# A nanobody against glutathione-dependent formaldehyde-activating enzyme

A methionine on a short helix, close to a strand bearing a phenylalanine, marks this site on the glutathione-dependent formaldehyde-activating enzyme (GFA) from Devosiaceae. The binder is a 116-residue nanobody. All structures and binding changes described here are computed predictions, with nothing measured.

Target sequence: MRQTHHGSCHCGAVSFEADVDLSAESRRCNCTYCAKTRYWKSFVGVDDIRLLAGAESLADYRAPDSLWPPDHIHHHFCKTCGVQLYSRGFLEQMGGWFYALNIAVLDGVSPQDFAKVPITYENGVQDKQMEPPEVTSYL

Starting nanobody: QVQLVESGGGLVQPRGSLRLSCAASGFTSGIFSVSWYRQAPGKEREMVSTIYFLSNKTNYSDSVKGRFTISRDNAKNTVYLHMNSLKPEDTAVYYCNAFNLYGDPWGQGTQVTVSS

Co-folded model of the target and the binder:
Amino acid sequence: MRQTHHGSCHCGAVSFEADVDLSAESRRCNCTYCAKTRYWKSFVGVDDIRLLAGAESLADYRAPDSLWPPDHIHHHFCKTCGVQLYSRGFLEQMGGWFYALNIAVLDGVSPQDFAKVPITYENGVQDKQMEPPEVTSYL
Amino acid sequence: QVQLVESGGGLVQPRGSLRLSCAASGFTSGIFSVSWYRQAPGKEREMVSTIYFLSNKTNYSDSVKGRFTISRDNAKNTVYLHMNSLKPEDTAVYYCNAFNLYGDPWGQGTQVTVSS
Repeated sequence: MRQTHHGSCHCGAVSFEADVDLSAESRRCNCTYCAKTRYWKSFVGVDDIRLLAGAESLADYRAPDSLWPPDHIHHHFCKTCGVQLYSRGFLEQMGGWFYALNIAVLDGVSPQDFAKVPITYENGVQDKQMEPPEVTSYL
Repeated sequence: QVQLVESGGGLVQPRGSLRLSCAASGFTSGIFSVSWYRQAPGKEREMVSTIYFLSNKTNYSDSVKGRFTISRDNAKNTVYLHMNSLKPEDTAVYYCNAFNLYGDPWGQGTQVTVSS
């Protein structure tokens, strides 16, 4: 069921609301950015994330090795504590702008409820999205 | 892999109605949009309508606006095209196409024939 969740970075400087269905598919990718940040993503619409505090603490990072056009993916993390919060992306096939949400930063979700979230593993290293990664245990 | 199967085509009289179905099976959780296309004899395939799953927004070509409605039933993994006020120029093979990050699968097509 789609529900409103509070999310925040570790130090508390950035907080937001997110509308997300945690029973829906989440994703982990083996590309270098996602592997290094331990990014646990759920895709949501452009109106499903609402920043509550800390706009001035929110970084905007565009990975130099991204396969996306330069302005089409923006990773947002807290400048103070470094926690990856969400990414804003653009694809016409998704209807334009969307968010990838790091569901690990949602507050008030029990470990038992996190454990129920379905995970799909993406193969971003070989650009073979039709084939799962050979190794996933480290993701 | 996602597989798409269209159904609901047939022969119909002008001003009649049909409902096409695009049933998705396999790895369906990764679909972000579904589009209907059509191809009439001697013509290029053209977009008819799209539904975007994250926003639930819909888009229609000018030739079908006001007559066709796209909708989805998530429980059945099915997207519908409700076609009303059908005209002979709507005669075509109708295809559904899904976008997911794993590819852009197509269905086999279903024939719609609007008799004069």

Residues are numbered sequentially along each chain, without an antibody numbering scheme. Every substitution is in the nanobody, and each trial is compared with the parent, the best design up to that point.

## CDR1 and CDR3 near target Glu25 and Gln129

Trial 1 combines p.Gly30Glu in CDR1 with p.Tyr102Phe in CDR3. In the parent, the Gly30 backbone hydrogen-bonds to target Glu25, and Tyr102 rests against target Gln129. The pair is predicted to impair binding and is dropped. Phe102 keeps the Gln129 contact and adds target Glu122, while Glu30 brings a negative charge close to Glu25. Repulsion is a plausible cause, although the two substitutions cannot be separated.

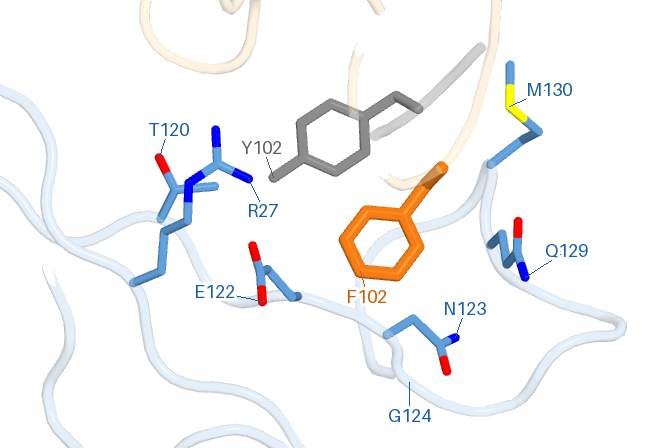
The p.Tyr102Phe substitution near target Glu122, Gln129 and Met130, with the old side chain gray, the new one orange and target residues blue. Throughout, dashed lines are the polar contacts of just the one model drawn; the discussion ignores those that don't recur across predictions.

## CDR2 at the target helix

Trial 2 makes p.Tyr52Gln, replacing a ring that lies across target Gln93, Met94 and Gly95. The variant comes out far behind in the prediction, and the parent stays. No reliable binding arrangement emerges, so Gln52 has no contacts to interpret. A flexible amide probably cannot replace the broad surface that tyrosine lays over the helix end.

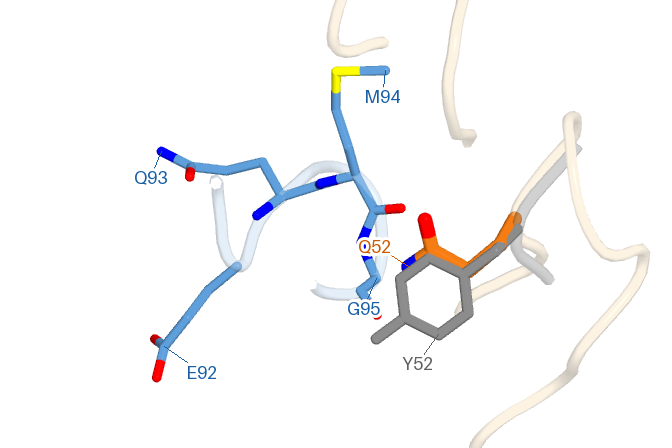
The p.Tyr52Gln substitution beside target Glu92, Gln93, Met94 and Gly95.

Trial 3, p.Tyr52Asn, puts a shorter amide in place of the same ring on target Gln93 to Gly95. It is predicted to be strongly deleterious and is discarded. Again the nanobody cannot be placed with confidence, which suggests that a polar group alone is insufficient here.

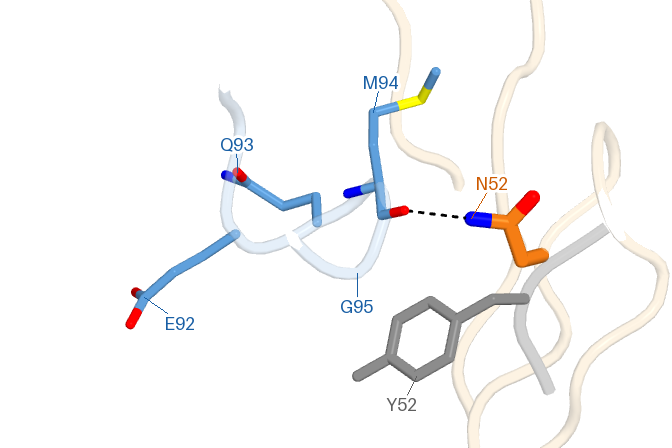
The p.Tyr52Asn substitution with target residues Glu92 to Gly95.

## The flanks of CDR3 and CDR2

Trial 4 introduces p.Tyr102Asp, where the tyrosine contacts target Gln129. The change is predicted to be neutral, so the parent keeps Tyr102. Asp102 forms a salt bridge with target Arg27 and meets target Met130, including through a hydrogen bond between backbones. Nanobody Leu54 gains target Phe98 and Leu101 gains Arg27, but Phe32 loses Arg27. The gains may simply offset the lost contacts and the cost of stripping water from charged groups.

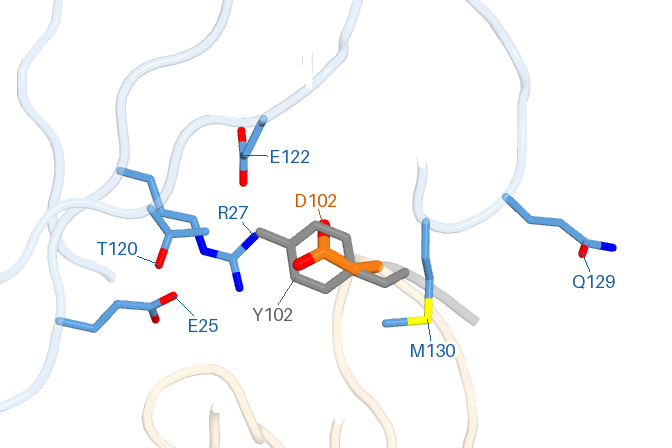
The p.Tyr102Asp substitution among target Arg27, Glu122, Gln129 and Met130.

Trial 5 tests p.Ser55Ala, at a CDR2 serine with no consistent contact to the target. It is predicted to boost binding, and the variant becomes the parent. Ala55 sits against target Gly95, and nanobody Lys57 now also touches Gly95 and hydrogen-bonds to its backbone. A methyl group probably suits this close approach better than a hydroxyl that needs a partner.

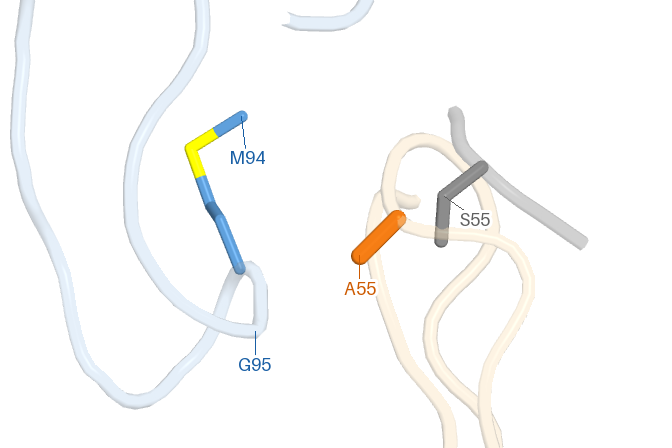
The p.Ser55Ala substitution next to target Met94 and Gly95.

Trial 6 pairs p.Gly103Pro with p.Asp104Asn in CDR3, where neither original residue engages the target persistently. Together they are predicted to be beneficial, and both are carried forward. Pro103 only grazes target Met130 and Asn104 remains out of steady reach, so contacts do not explain the gain. Proline may stiffen the loop, or losing a negative charge may help near an acidic surface, but neither substitution is tested alone.

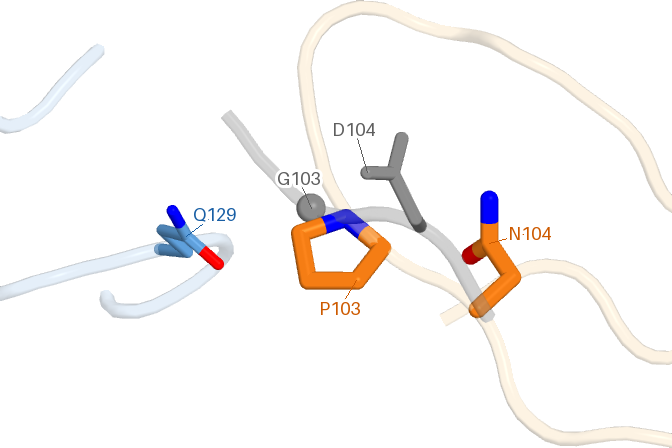
The p.Gly103Pro and p.Asp104Asn substitutions, shown with target Gln129.

## CDR1 and neighboring CDR3

Trial 7 joins p.Gly30Ile and p.Phe99Leu. In the current parent, the Gly30 backbone hydrogen-bonds to target Glu25 and Arg27, while Phe99 covers target Leu91, Gln93 and Met94. The combination is predicted to diminish binding sharply and is set aside. The modelled complex is too uncertain to read. A branched side chain could strain CDR1, and leucine could cover the helix less fully, with either or both responsible.

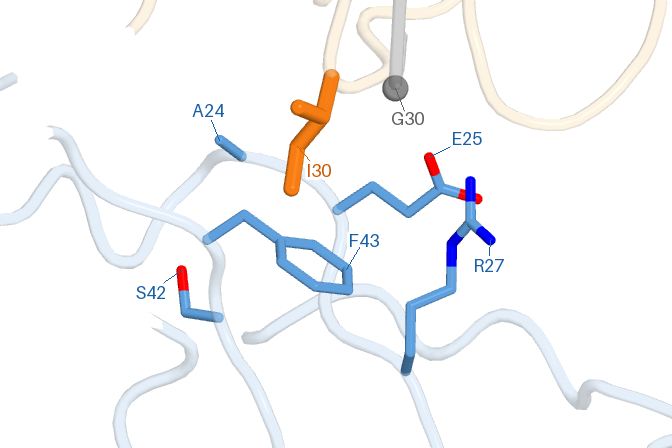
The p.Gly30Ile substitution near target Ala24, Glu25, Arg27 and Phe43.

Trial 8 makes p.Phe27Asn in CDR1, where the phenylalanine has no lasting contact with the target. The variant comes out ahead in the prediction and is the new parent. Asn27 merely brushes target Glu25, but nanobody Ser29 now touches target Ala24 and hydrogen-bonds to the Glu25 backbone. Nanobody Leu101 gains target Met94, while Tyr102 gives up target Glu122 and Gln129. The benefit seems indirect, perhaps from CDR1 settling differently without the ring.

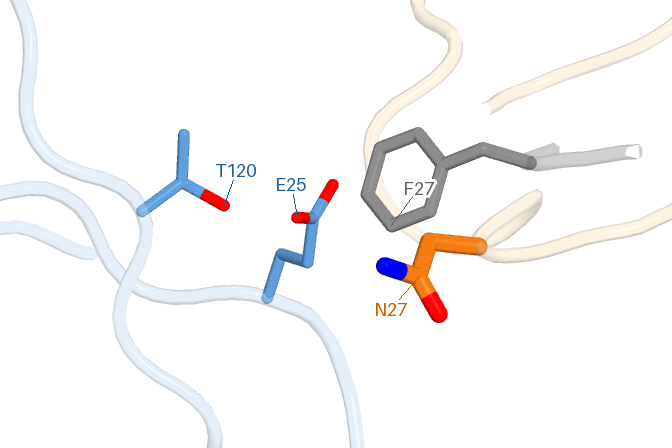
The p.Phe27Asn substitution with target Glu25 and Thr120.

Trial 9, p.Phe32Ser, replaces a CDR1 ring that touches target Arg27, Phe43 and Met94. It is predicted to impair binding severely and is not kept. No dependable docking is found for the variant. Serine is presumably too small and polar to bridge the target's strands and helix.

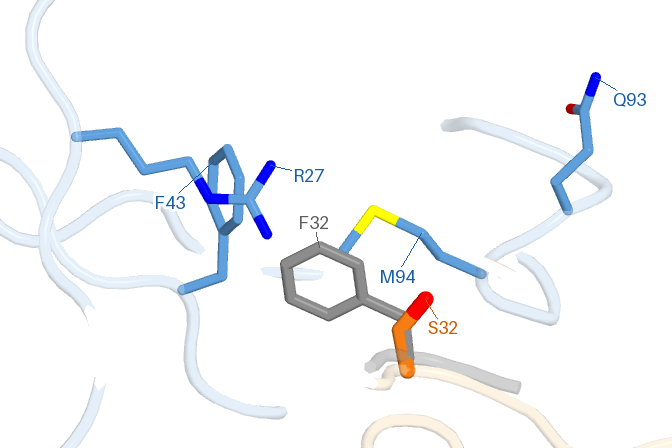
The p.Phe32Ser substitution facing target Arg27, Phe43, Gln93 and Met94.

Trial 10 tests p.Gly30Met, with the glycine backbone now hydrogen-bonded to target Arg27. The substitution is predicted to be deleterious, and Gly30 stays. Met30 lies against target Glu25 and Thr120, but the backbone bond is gone. Since methionine is uncharged, the difficulty at this position probably extends beyond repulsion to bulk or backbone shape.

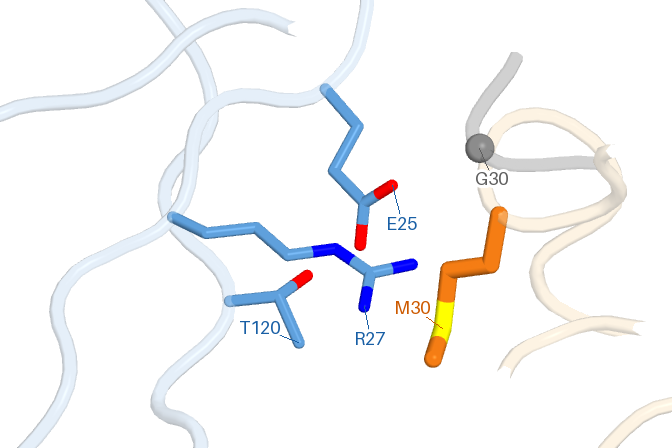
The p.Gly30Met substitution beside target Glu25, Arg27 and Thr120.

## The surface around target Met94 and Phe43

Trial 11 makes p.Tyr52Ser, at the ring spanning target Gln93, Met94 and Gly95. The variant comes out well behind in the prediction, leaving the parent unchanged. Ser52 hydrogen-bonds to the Gly95 backbone but loses the ring's packing. Nanobody Ser29 loses target Ala24 and its bond to the Glu25 backbone, and Leu101 loses Met94. Meanwhile Tyr102 regains target Glu122 and Gln129, and Pro103 meets target Met130. As with both amides, the likely problem is the missing aromatic surface.

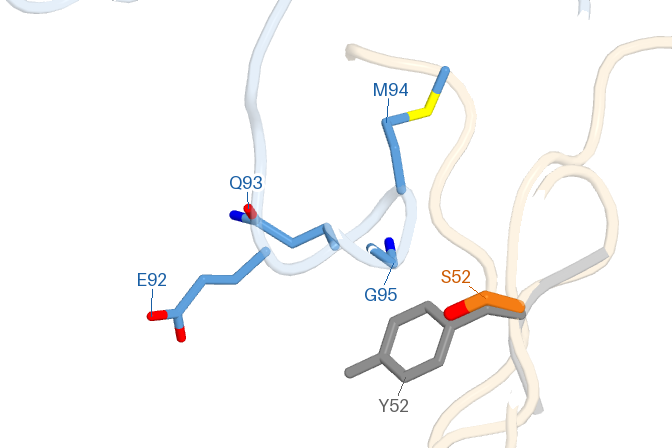
The p.Tyr52Ser substitution alongside target Gln93, Met94 and Gly95.

Trial 12 introduces p.Leu101Tyr in CDR3, where the leucine nestles against target Phe43 and Met94. It is predicted to diminish binding greatly and is dropped. Tyr101 has neither contact and only skims target Arg27, Glu122 and Met130. The larger, hydroxyl-bearing ring apparently does not fit the hydrophobic space that leucine fills.

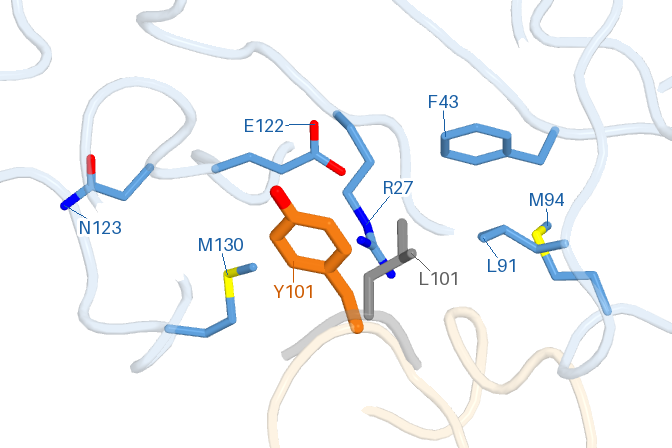
The p.Leu101Tyr substitution amid target Arg27, Phe43, Met94, Glu122 and Met130.

Trial 13 combines the reversion p.Asn27Phe with p.Phe32Tyr. Nanobody Asn27 lightly touches target Glu25, and Phe32 contacts target Arg27, Phe43 and Met94. The pair is predicted to impair binding, and neither change is kept. Phe27 stays clear of the target, and Tyr32 holds Phe43 and Met94 but loses Arg27, which nanobody Leu101 picks up. Nanobody Ser29 loses target Ala24, and Tyr102 trades target Met130 and Glu131 for Gln129. Undoing trial 8 could account for the decline, so the effect of Tyr32 remains unresolved.

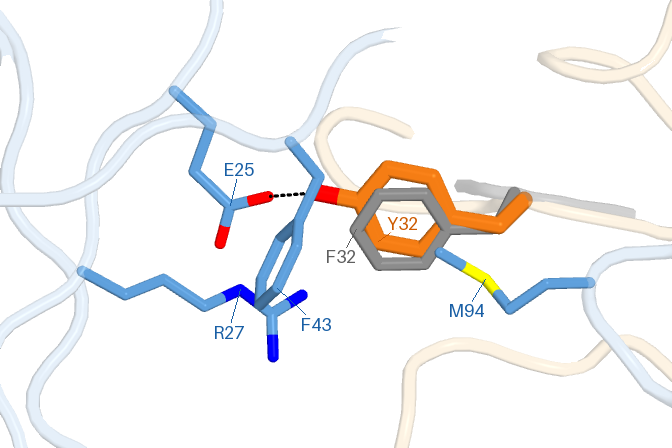
The p.Phe32Tyr substitution near target Glu25, Arg27, Phe43 and Met94.

Trial 14 makes p.Gly30Tyr, at the glycine whose backbone bonds to target Arg27. It is predicted to be highly deleterious and is discarded. Tyr30 keeps that bond, touches target Glu25, Arg27 and Thr120, and hydrogen-bonds to Thr120. Nanobody Pro103 also meets target Met130, but Leu101 loses both target Phe43 and Met94. Accommodating the ring probably shifts the nanobody, exchanging central hydrophobic packing for less useful contacts at the edge.

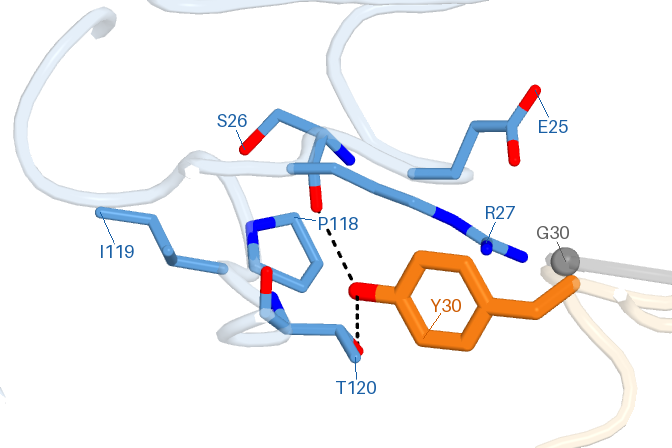
The p.Gly30Tyr substitution with target Glu25, Arg27, Pro118 and Thr120.

Trial 15 tests p.Leu54Met in CDR2, where the leucine leans on target Phe43 and Val44. The variant comes out behind in the prediction, and Leu54 stays. Met54 retains both contacts and adds target Met94 and Phe98, so the contacts do not explain the loss. Ordering a more flexible side chain may cost more than the extra reach returns.

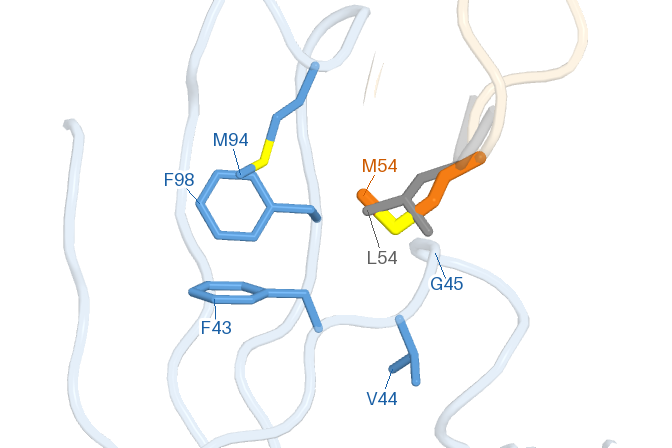
The p.Leu54Met substitution against target Phe43, Val44, Met94 and Phe98.

## The assembled interface

The best design is the parent established in trial 8, carrying p.Phe27Asn, p.Ser55Ala, p.Gly103Pro and p.Asp104Asn. It comes out far ahead of the starting nanobody in the prediction, with a confidently modelled interface.

Final nanobody: QVQLVESGGGLVQPRGSLRLSCAASGNTSGIFSVSWYRQAPGKEREMVSTIYFLANKTNYSDSVKGRFTISRDNAKNTVYLHMNSLKPEDTAVYYCNAFNLYPNPWGQGTQVTVSS

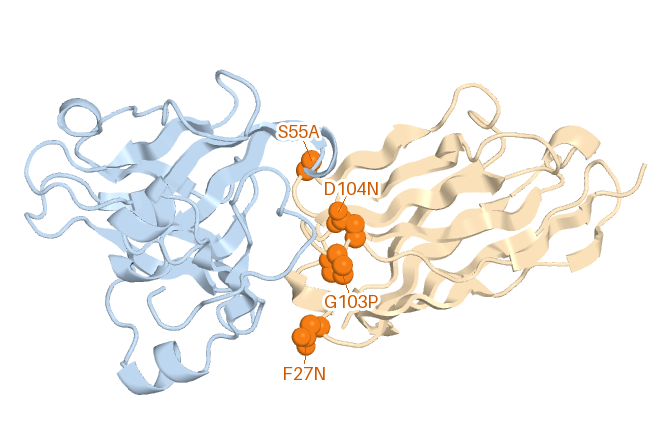
The whole final complex, with the target pale blue, the nanobody pale orange and side chains that differ from the start as orange spheres.

## What the predictions favor at this site

The predictions favor hydrophobic cover over target Met94 and Phe43. On the nanobody, that means tyrosine at 52 across the helix end, phenylalanine at 32 between helix and strands, and leucines at 54 and 101. Phe99 completes the cover, although it is only changed alongside another substitution.

Around this core, the modelled hydrogen bonds often involve backbone atoms. Nanobody Ser29, Ser33 and Lys57 bond to the backbones of target Glu25, Gln93 and Gly95, respectively, and the backbones of nanobody Gly30 and Asn100 bond to target Arg27.

The predicted gains all come from nanobody positions that initially lack persistent target contact: a small alanine at 55, asparagine at 27, and the Pro103 and Asn104 pair. Position 102 accepts either tyrosine or aspartate.

The predictions argue against smaller polar residues at 52 or 32, tyrosine at 101, methionine at 54, and bulky or acidic replacements for Gly30. Added contacts alone are a poor guide, particularly when they come at the expense of packing around target Met94 and Phe43.